The starting design is an antibody Fv that sits against two helical stretches and the adjoining loops of its target, a thioredoxin domain-containing protein from Micrococcales.

Target sequence: MDLMTPAGAEHPVVAELGITPGTAATFVQLSSRFCRPCRAAHQVLERVAATTPGVVHVDVDVSDHLALGERLDVRATPTVLVLDADGVERARVVGAPTFAQARAAVAALSTR

Starting design: VH: QVQLQESGPGLVKPSETLSLTCTVSGFSINDYSWHWVRQAPGKGLEWLGVIFILGHTRYNTPFTSRLTISVDTSKNQFSLKLSSVTAADTAVYYCARMFIIYLDHWGQGTLVTVSS VL: EIVLTQSPDFQSVTPKEKVTITCRASQSVRTNLHWYQQKPDQSPKLLIKHASTLESGIPSRFSGSGSGTDFTLTINSLEAEDAATYYCQQHYSLQYTFGQGTKLEIK

The two are predicted to dock like this:
């Protein structure tokens, strides 16, 4: 984390990747090449985004963006950043979430 | 050491397309987002647009119909094309790197004059 | 569209004095506002990040404040080398726009 970014501020990935945060939630999935769990996470999060108003899913293959992966401290894939409507990171999940887990994460953000 | 260098014709005829290239050294172009900004003589900075790390673009509203920003990863370069230019497009054109969310490195700028 | 309006457009200033430059956004940008300094015949240089955080190597006489729509750049004890044009810039909602600039000249 850049020391010049205040705690609770918009995550730098929003501007760096050109993301318009979802009004309910944004899932930023960090994937790698040849990653079966990454494909599973992608399918789950695409379905959550497609069926839940205000949810955005972005999948980034850090194998093609090594310095980005390093800046985000990606140690395992998939890693999913869960951002609220202001683009603030509220959770970070390592591994592929289930559909129920992803939906629960969205529901948790709406109580803000 | 990161260096950005703009290149292209310094003179462009009205109604033609202004075309510039920014050559990047010291970093892989795939790892950052890249901006074009211009400054008409004696005037302020005007943001033109950005190409993001994933390849999509965002342009300043007045330029959406005329501006194209693209990347050539094999040459570690990104480019600007501005169609249908007029004298109002005479400016110094800067390329810039976005690190995190800041424009932390700028090229030295290149003057493009639109004149018959 | 978010418009940034700086004030003043131009100011003739005396060394050692406190100088204040303002930037007003047409909509809230929260703290997603940054300041750049451009000296004559030079490229712009990042000065202040997120309204109030100084970029590395920037003298402590520079400070920034504000959030939402109203932002201020302050130079507490002006030096001759601070003669430049200052720009605010926002990146909220992927709209990267600059204010019109504030030119400071030394009396």
């Amino acid at each position: 984390m850049d020391l010049m970014t205040p705690a609770g501020a918009e995550h730098p990935v929003v501007a760096e990747l050109g993301i318009t945060p979802g009004t309910a939630a944004t899932f930023v999935q960090l994937s790698s090449r040849f990653c079966r769990p990454c494909r599973a996470a992608h399918q789950v999060l695409e379905r959550v985004a497609a069926t839940t108003p205000g949810v955005v899913h972005v999948d980034v293959d850090v194998s093609d963006h090594l310095a980005l992966g390093e800046r985000l401290d990606v140690r395992a894939t998939p890693t999913v950043l869960v951002l609220d409507a202001d683009g603030v990171e509220r959770a970070r999940v390592v591994g592929a979430p289930t559909f129920a887990q992803a939906r629960a994460a969205v529901a948790a953000l709406s109580t803000r | 050491q990161v260096q950005l260098q703009e290149s292209g014709p310094g003179l462009v005829k009205p109604s033609e397309t202004l075309s510039l290239t920014c050559t990047v050294s010291g970093f892989s172009i795939n790892d950052y987002s890249w901006h074009w900004v211009r400054q008409a003589p004696g005037k302020g900075l005007e943001w033109l647009g950005v190409i993001f790390i994933l390849g999509h673009t965002r342009y300043n509203t007045p330029f959406t119909s005329r501006l194209t920003i693209s990347v050539d990863t094999s040459k570690n370069q990104f480019s600007l094309k501005l169609s249908s230019v007029t004298a109002a497009d005479t400016a110094v054109y800067y390329c810039a790197r976005m690190f995190i969310i800041y424009l932390d490195h700028w090229g030295q700028g290149t003057l493009v004059t639109v004149s018959s | 569209e978010i418009v940034l309006t700086q004030s003043p457009d131009f100011q003739s200033v005396t060394p050692k004095e406190k100088v204040t430059i303002t930037c007003r956004a047409s909509q809230s940008v929260r703290t997603n506002l940054h300041w750049y300094q451009q000296k004559p015949d030079q490229s712009p240089k990042l000065l202040i990040k997120h309204a109030s955080t100084l970029e590395s190597g920037i003298p402590s006489r520079f400070s920034g404040s504000g959030s939402g729509t109203d932002f201020t750049l302050t130079i507490n004890s002006l030096e001759a080398e601070d003669a430049a044009t200052y720009y605010c810039q926002q990146h909220y909602s992927l709209q990267y726009t600059f204010g019109q600039g504030t030119k400071l000249e030394i009396k």

Binder residues carry H: for the heavy chain or L: for the light chain, and target residues have no prefix. Numbering runs sequentially along each chain and follows no antibody scheme. All structures here are models, so the effects on binding are estimates that no experiment has tested.

The heavy chain makes most of the contacts. CDR-H1 lies along H65, L66, A67 and R71 and also reaches E16. CDR-H2 covers L17, G18, V60, H65 and L68, while CDR-H3 meets P12, A15, E16 and R71. From the light chain, L:L94 rests on G18 and L:R30 forms a salt bridge with D86. Each trial makes one or more swaps in the parent, the best design so far.

## Trial 1: H:F99D

H:F99 in CDR-H3 leans against R71. What happens when H:F99D offers that arginine a negative charge?

The swap is predicted to weaken binding and is dropped. The variant has no reliable modeled placement. A salt bridge looks plausible on paper, but R71 may be better served here by a nonpolar surface to lie against.

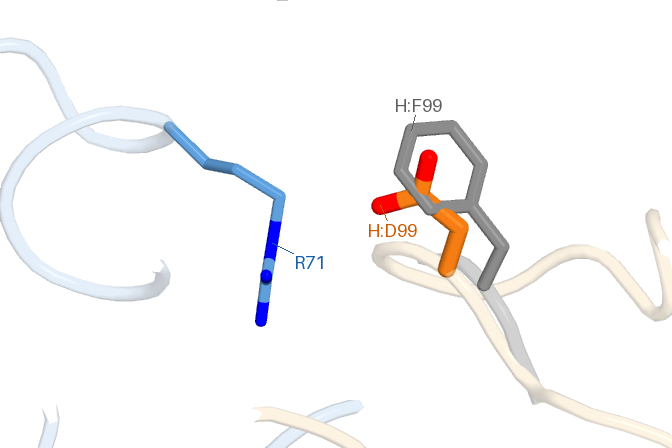
H:F99D beside R71, with the old side chain in gray, the new one in orange and the target in blue. Here and below, any dashes link polar atoms that lie close in one sampled model; the text goes by what most predictions agree on, which may be fewer bonds.

## Trial 2: H:L54I + H:Y102L + L:H50F

H:L54 touches V60, H:Y102 has no consistent target partner, and L:H50 grazes P6. How does H:L54I + H:Y102L + L:H50F fare?

It scores far below the parent, which stays. The binding geometry is too uncertain to interpret, and no single swap can be blamed.

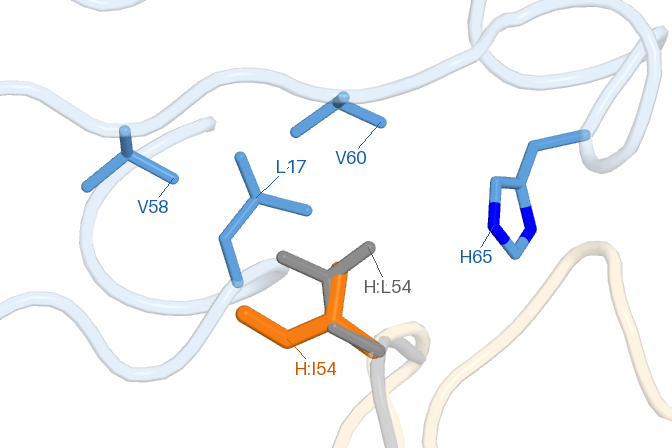
H:L54I with target residues L17, V58, V60 and H65.

## Trial 3: H:I100E

H:I100 rests on P12 and hydrogen-bonds to E16 through its own backbone. What does a charged side chain, H:I100E, do here?

Predicted affinity is higher, and the variant becomes the parent. H:E100 keeps both contacts, while H:M98 settles against A15 and L:H91 gains a hydrogen bond to E10. Glutamate's methylene groups may cover the proline while its charged tip stays in water, letting nearby residues fit more closely.

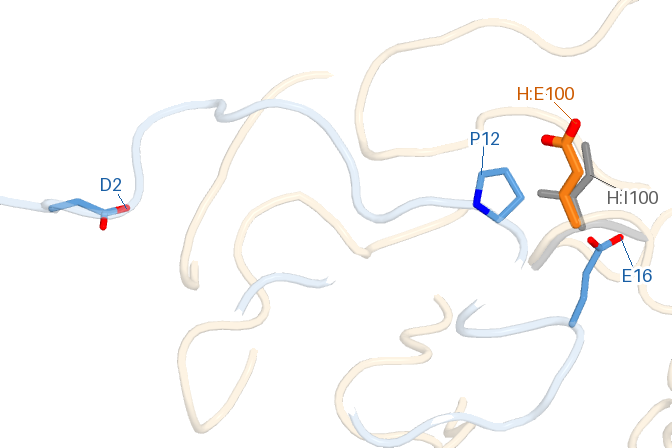
H:I100E with target residues D2, P12 and E16.

## Trial 4: H:D31I + H:I53H + H:E100N

H:D31 lies against H65 and A67 and hydrogen-bonds to the backbone of L66 and A67. H:I53 nestles among E16, L17, H65 and L68, and H:E100 meets P12 and E16. What follows from H:D31I + H:I53H + H:E100N?

The predicted effect is strongly negative, so the parent stands. No trustworthy complex emerges. Isoleucine cannot make aspartate's side-chain hydrogen bonds, and histidine puts a polar ring among leucines, but the swaps' shares cannot be separated.

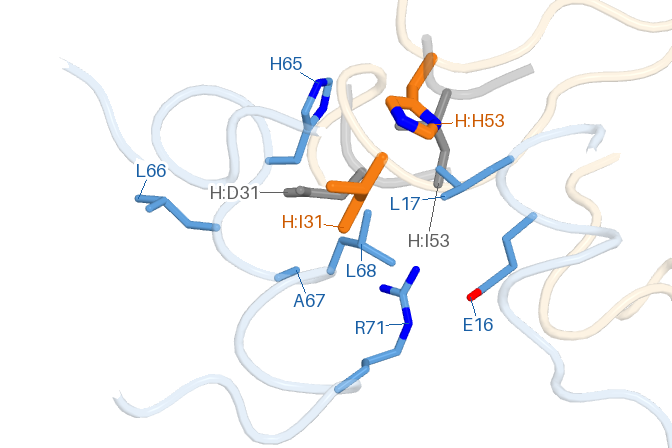
H:D31I + H:I53H, laid onto the parent's pose, with E16, L17, H65, L66, A67, L68 and R71.

## Trial 5: H:I53V + H:E100I

H:I53V + H:E100I trims the side chain that touches E16, L17, H65 and L68, and returns isoleucine to the spot over P12. How does the pair compare?

It scores below the parent and is set aside. H:V53 keeps L17 and H65 but loses E16 and L68. H:I100 holds the same partners as glutamate, though H:M98 slips off A15. Undoing trial 3 probably accounts for some of the decline, and valine's shorter reach may add to it.

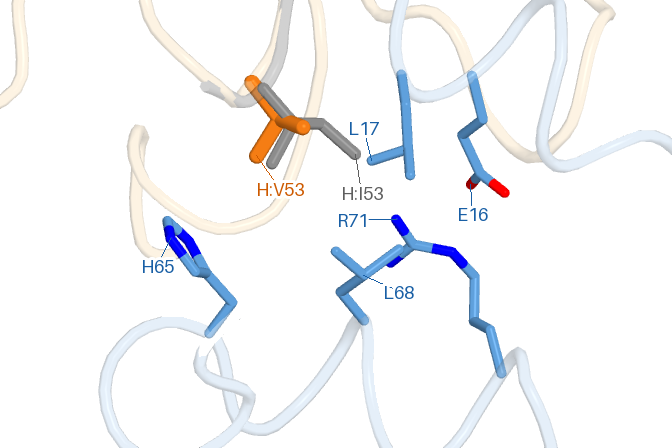
H:I53V among E16, L17, H65, L68 and R71.

## Trial 6: L:S28W

L:S28 in CDR-L1 makes no lasting contact with the target. What comes of adding a large ring with L:S28W?

Predicted affinity is about the same, and the parent is retained. Tryptophan finds no stable partner either. The L:R30 salt bridge to D86 and the L:H91 bond to E10 disappear, which suggests that neither contributes much.

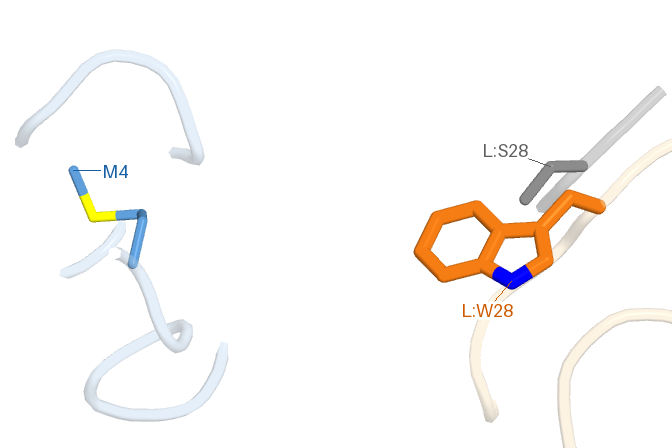
L:S28W with target residue M4.

## Trial 7: H:S33R + H:E100G

H:S33 hydrogen-bonds to the backbone of E16, and H:E100 contacts P12 and E16. What is the effect of H:S33R + H:E100G?

The pair is predicted to be very harmful and is discarded. The binder cannot be placed with confidence. Arginine may be too long for serine's space, while glycine removes the side chain over P12 and could loosen the loop.

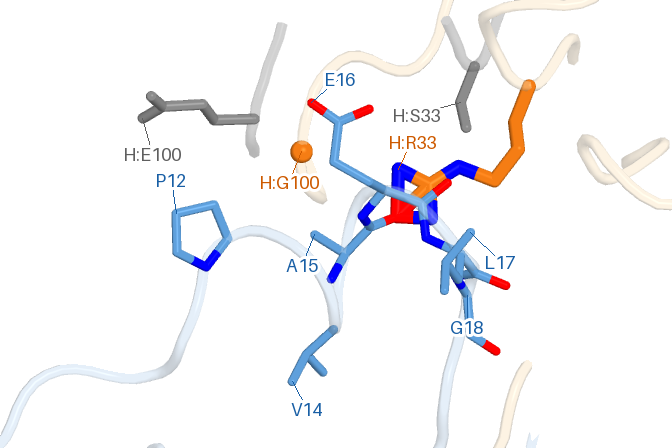
H:S33R + H:E100G with P12 and the stretch from V14 to G18.

## Trial 8: H:S33M + H:F52N

H:F52 covers L17 and G18, just along from where H:S33 holds the E16 backbone. Where does H:S33M + H:F52N rank?

Predicted affinity is much lower, leaving the parent in place. With no dependable structure, the reason is a guess: methionine lacks serine's hydroxyl, asparagine lacks phenylalanine's broad face, and either loss could matter.

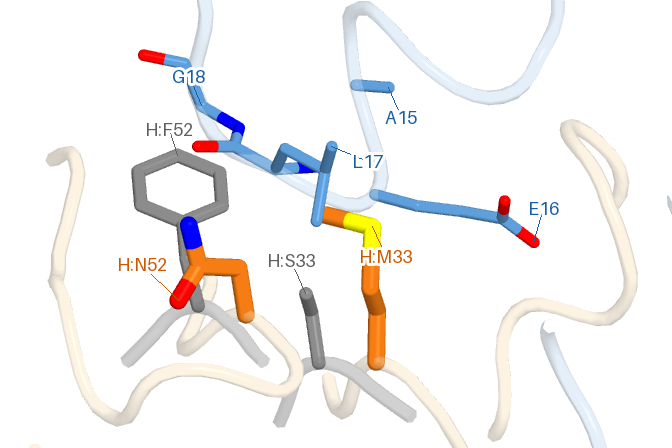
H:S33M + H:F52N beside A15, E16, L17 and G18.

## Trial 9: H:H56N

H:H56 in CDR-H2 presses on G18 and hydrogen-bonds to the backbone of L17 and G18. How does the smaller amide of H:H56N compare?

The swap is predicted to strengthen binding and is carried forward. H:N56 bonds to the L17 backbone, but the G18 contacts are absent in this model, as is the L:H91 bond to E10. The contacts do not explain the gain, though an amide may fit this backbone more easily than a ring.

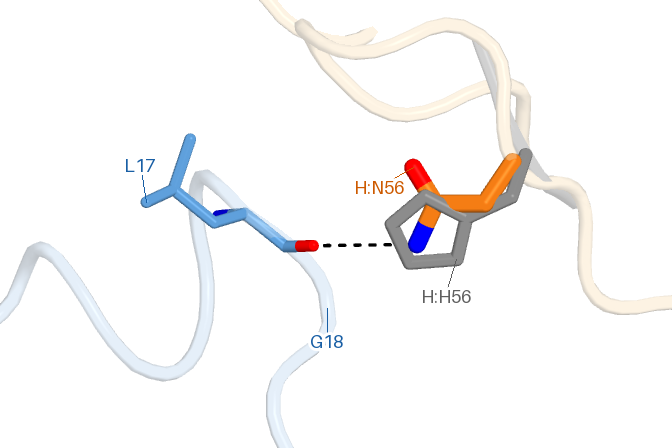
H:H56N beside L17 and G18.

## Trial 10: H:N30L

H:N30 hydrogen-bonds to H65 through its own backbone. What does H:N30L change?

The swap is predicted to be harmless but brings no gain, so it is not kept. Leucine makes the same bond, although H:D31 loses one that it makes to the L68 backbone in the parent. A main-chain contact probably depends little on the side chain attached.

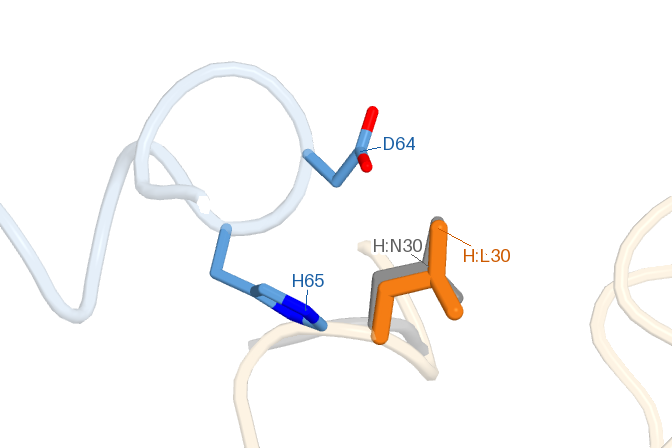
H:N30L with D64 and H65.

## Trial 11: H:I53Y

H:I53 sits among E16, L17, H65 and L68. What happens when H:I53Y puts an aromatic ring there?

The variant scores far below the parent, and isoleucine stays. Its position on the target is uncertain. Tyrosine may be too bulky for the pocket, or its hydroxyl may be buried without a partner.

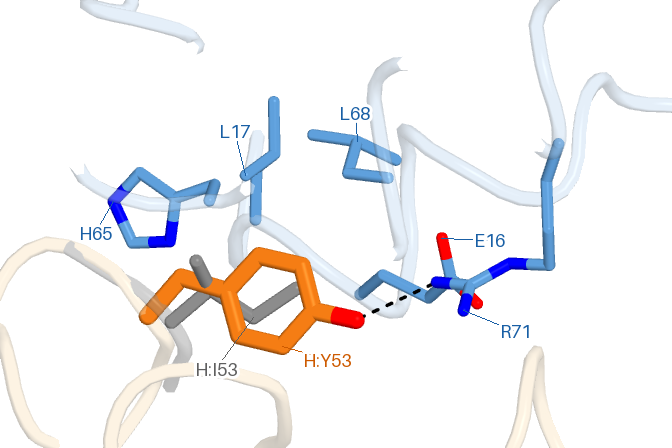
H:I53Y among E16, L17, H65, L68 and R71.

## Trial 12: H:I53F

H:I53F replaces the same isoleucine, between E16, L17, H65 and L68, with a ring that has no hydroxyl. How does it fare?

Again the predicted effect is strongly negative, and the parent is unchanged. This variant also lacks a convincing bound arrangement. Since both rings fare badly, size or shape is a likelier cause than the hydroxyl.

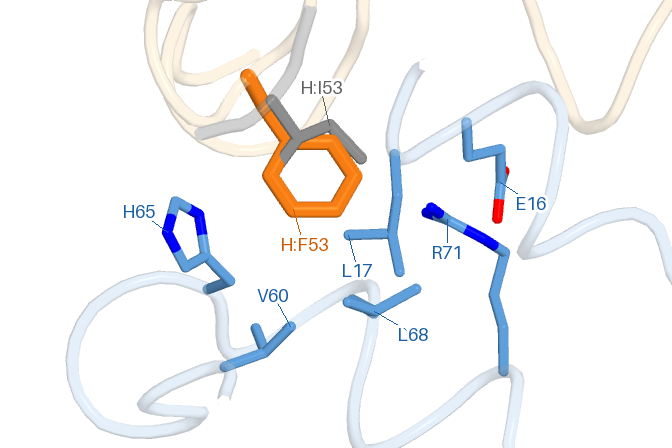
H:I53F among E16, L17, V60, H65, L68 and R71.

## Trial 13: H:M98Q + L:Y96W

In the current parent, H:M98 only brushes A15 and E16, and L:Y96 grazes A15. What does H:M98Q + L:Y96W do?

The pair is predicted to be helpful and joins the parent. H:Q98 hydrogen-bonds to the A15 backbone, L:W96 has no persistent target contact, and the L:H91 bond to E10 returns. Glutamine offers a polar tip at about methionine's length, a plausible source of the gain, but neither swap is tested alone.

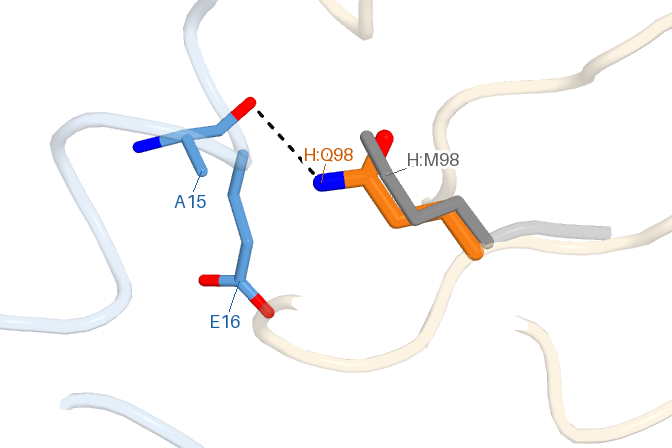
H:M98Q beside A15 and E16.

## Trial 14: H:D31T + L:L94I

H:D31 touches H65 and A67, bonds to the backbone of L66 and A67, and engages R71 through its own backbone. L:L94 rests on G18. What is the result of H:D31T + L:L94I?

It is predicted to weaken binding greatly and is rejected. H:T31 retains only packing against A67, L:I94 merely skims T20, and H:I53 loses L68. Aspartate suits the exposed backbone NH groups at the start of a helix, so losing that cap is a likely cause, though the light-chain swap may contribute.

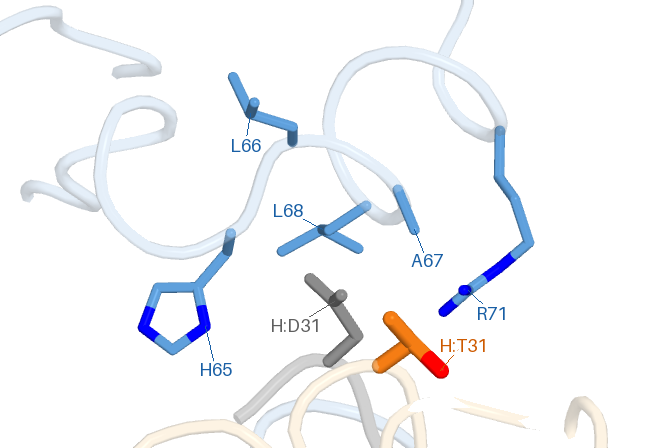
H:D31T with H65, L66, A67, L68 and R71.

## Trial 15: H:N56L

H:N56 now hydrogen-bonds to the backbone of both L17 and G18. How does H:N56L, similar in shape but nonpolar, compare?

Predicted affinity is lower, so asparagine remains. Leucine makes no sustained contact. Histidine and asparagine can both donate a hydrogen bond and leucine cannot, which suggests that this position needs a donor.

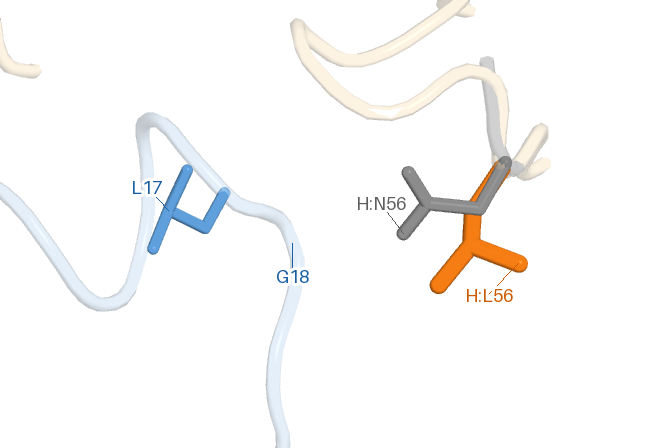
H:N56L beside L17 and G18.

## Trial 16: H:F99L + H:I101T + L:T31D

H:F99 leans on R71, H:I101 now just grazes A15, and L:T31 has no regular target partner. What comes of H:F99L + H:I101T + L:T31D?

The variant scores above the parent and replaces it. H:L99 still lies against R71, H:T101 still grazes A15, and L:D31 gains no partner. H:L54 loses a contact with H65, and L:H91 its bond to E10. These contacts do not account for the gain or single out a swap. Alongside trial 1, they suggest that position H:99 needs nonpolar surface but not necessarily a ring.

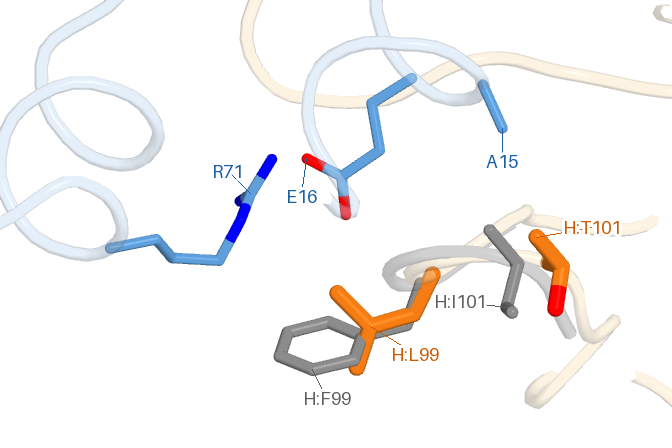
H:F99L + H:I101T with A15, E16 and R71.

## The resulting design

The best design is that of trial 16, which scores far above the start and has a confidently modeled interface. It carries H:H56N + H:M98Q + H:F99L + H:I100E + H:I101T + L:T31D + L:Y96W.

Final sequence: VH: QVQLQESGPGLVKPSETLSLTCTVSGFSINDYSWHWVRQAPGKGLEWLGVIFILGNTRYNTPFTSRLTISVDTSKNQFSLKLSSVTAADTAVYYCARQLETYLDHWGQGTLVTVSS VL: EIVLTQSPDFQSVTPKEKVTITCRASQSVRDNLHWYQQKPDQSPKLLIKHASTLESGIPSRFSGSGSGTDFTLTINSLEAEDAATYYCQQHYSLQWTFGQGTKLEIK

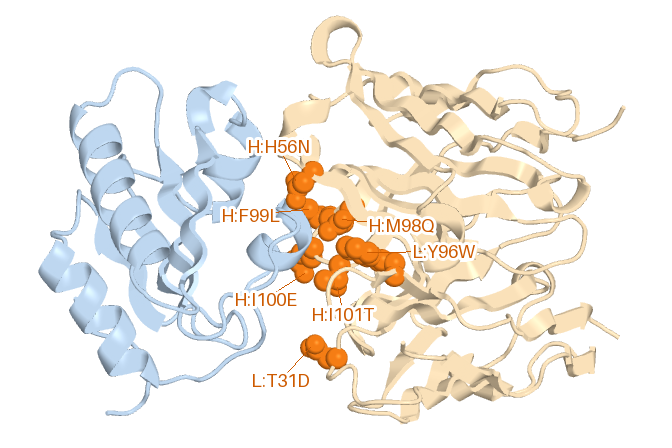
The whole final complex, with the target in pale blue, the binder in pale orange and side chains that differ from the start as orange spheres.

## What this target wants

The predictions favor polar side chains that reach the target's exposed backbone: aspartate at H:31 for L66 to L68, serine at H:33 for E16, asparagine at H:56 for L17 and G18, and glutamine at H:98 for A15. Of these positions, only H:56 is tested by single swaps.

They also favor well-fitted packing, with isoleucine at H:53 between L17 and L68, leucine or phenylalanine at H:99 against R71, and glutamate rather than isoleucine at H:100 over P12. H:F52, H:L54 and L:L94 complete the cover of L17, G18 and V60, though the case for keeping them rests on combined swaps.

They argue against tyrosine or phenylalanine at H:53, aspartate at H:99, leucine at H:56 and, less certainly, long side chains at H:33 or replacing H:D31. The swaps at H:30 and L:28 make little predicted difference, so those positions appear to offer more freedom.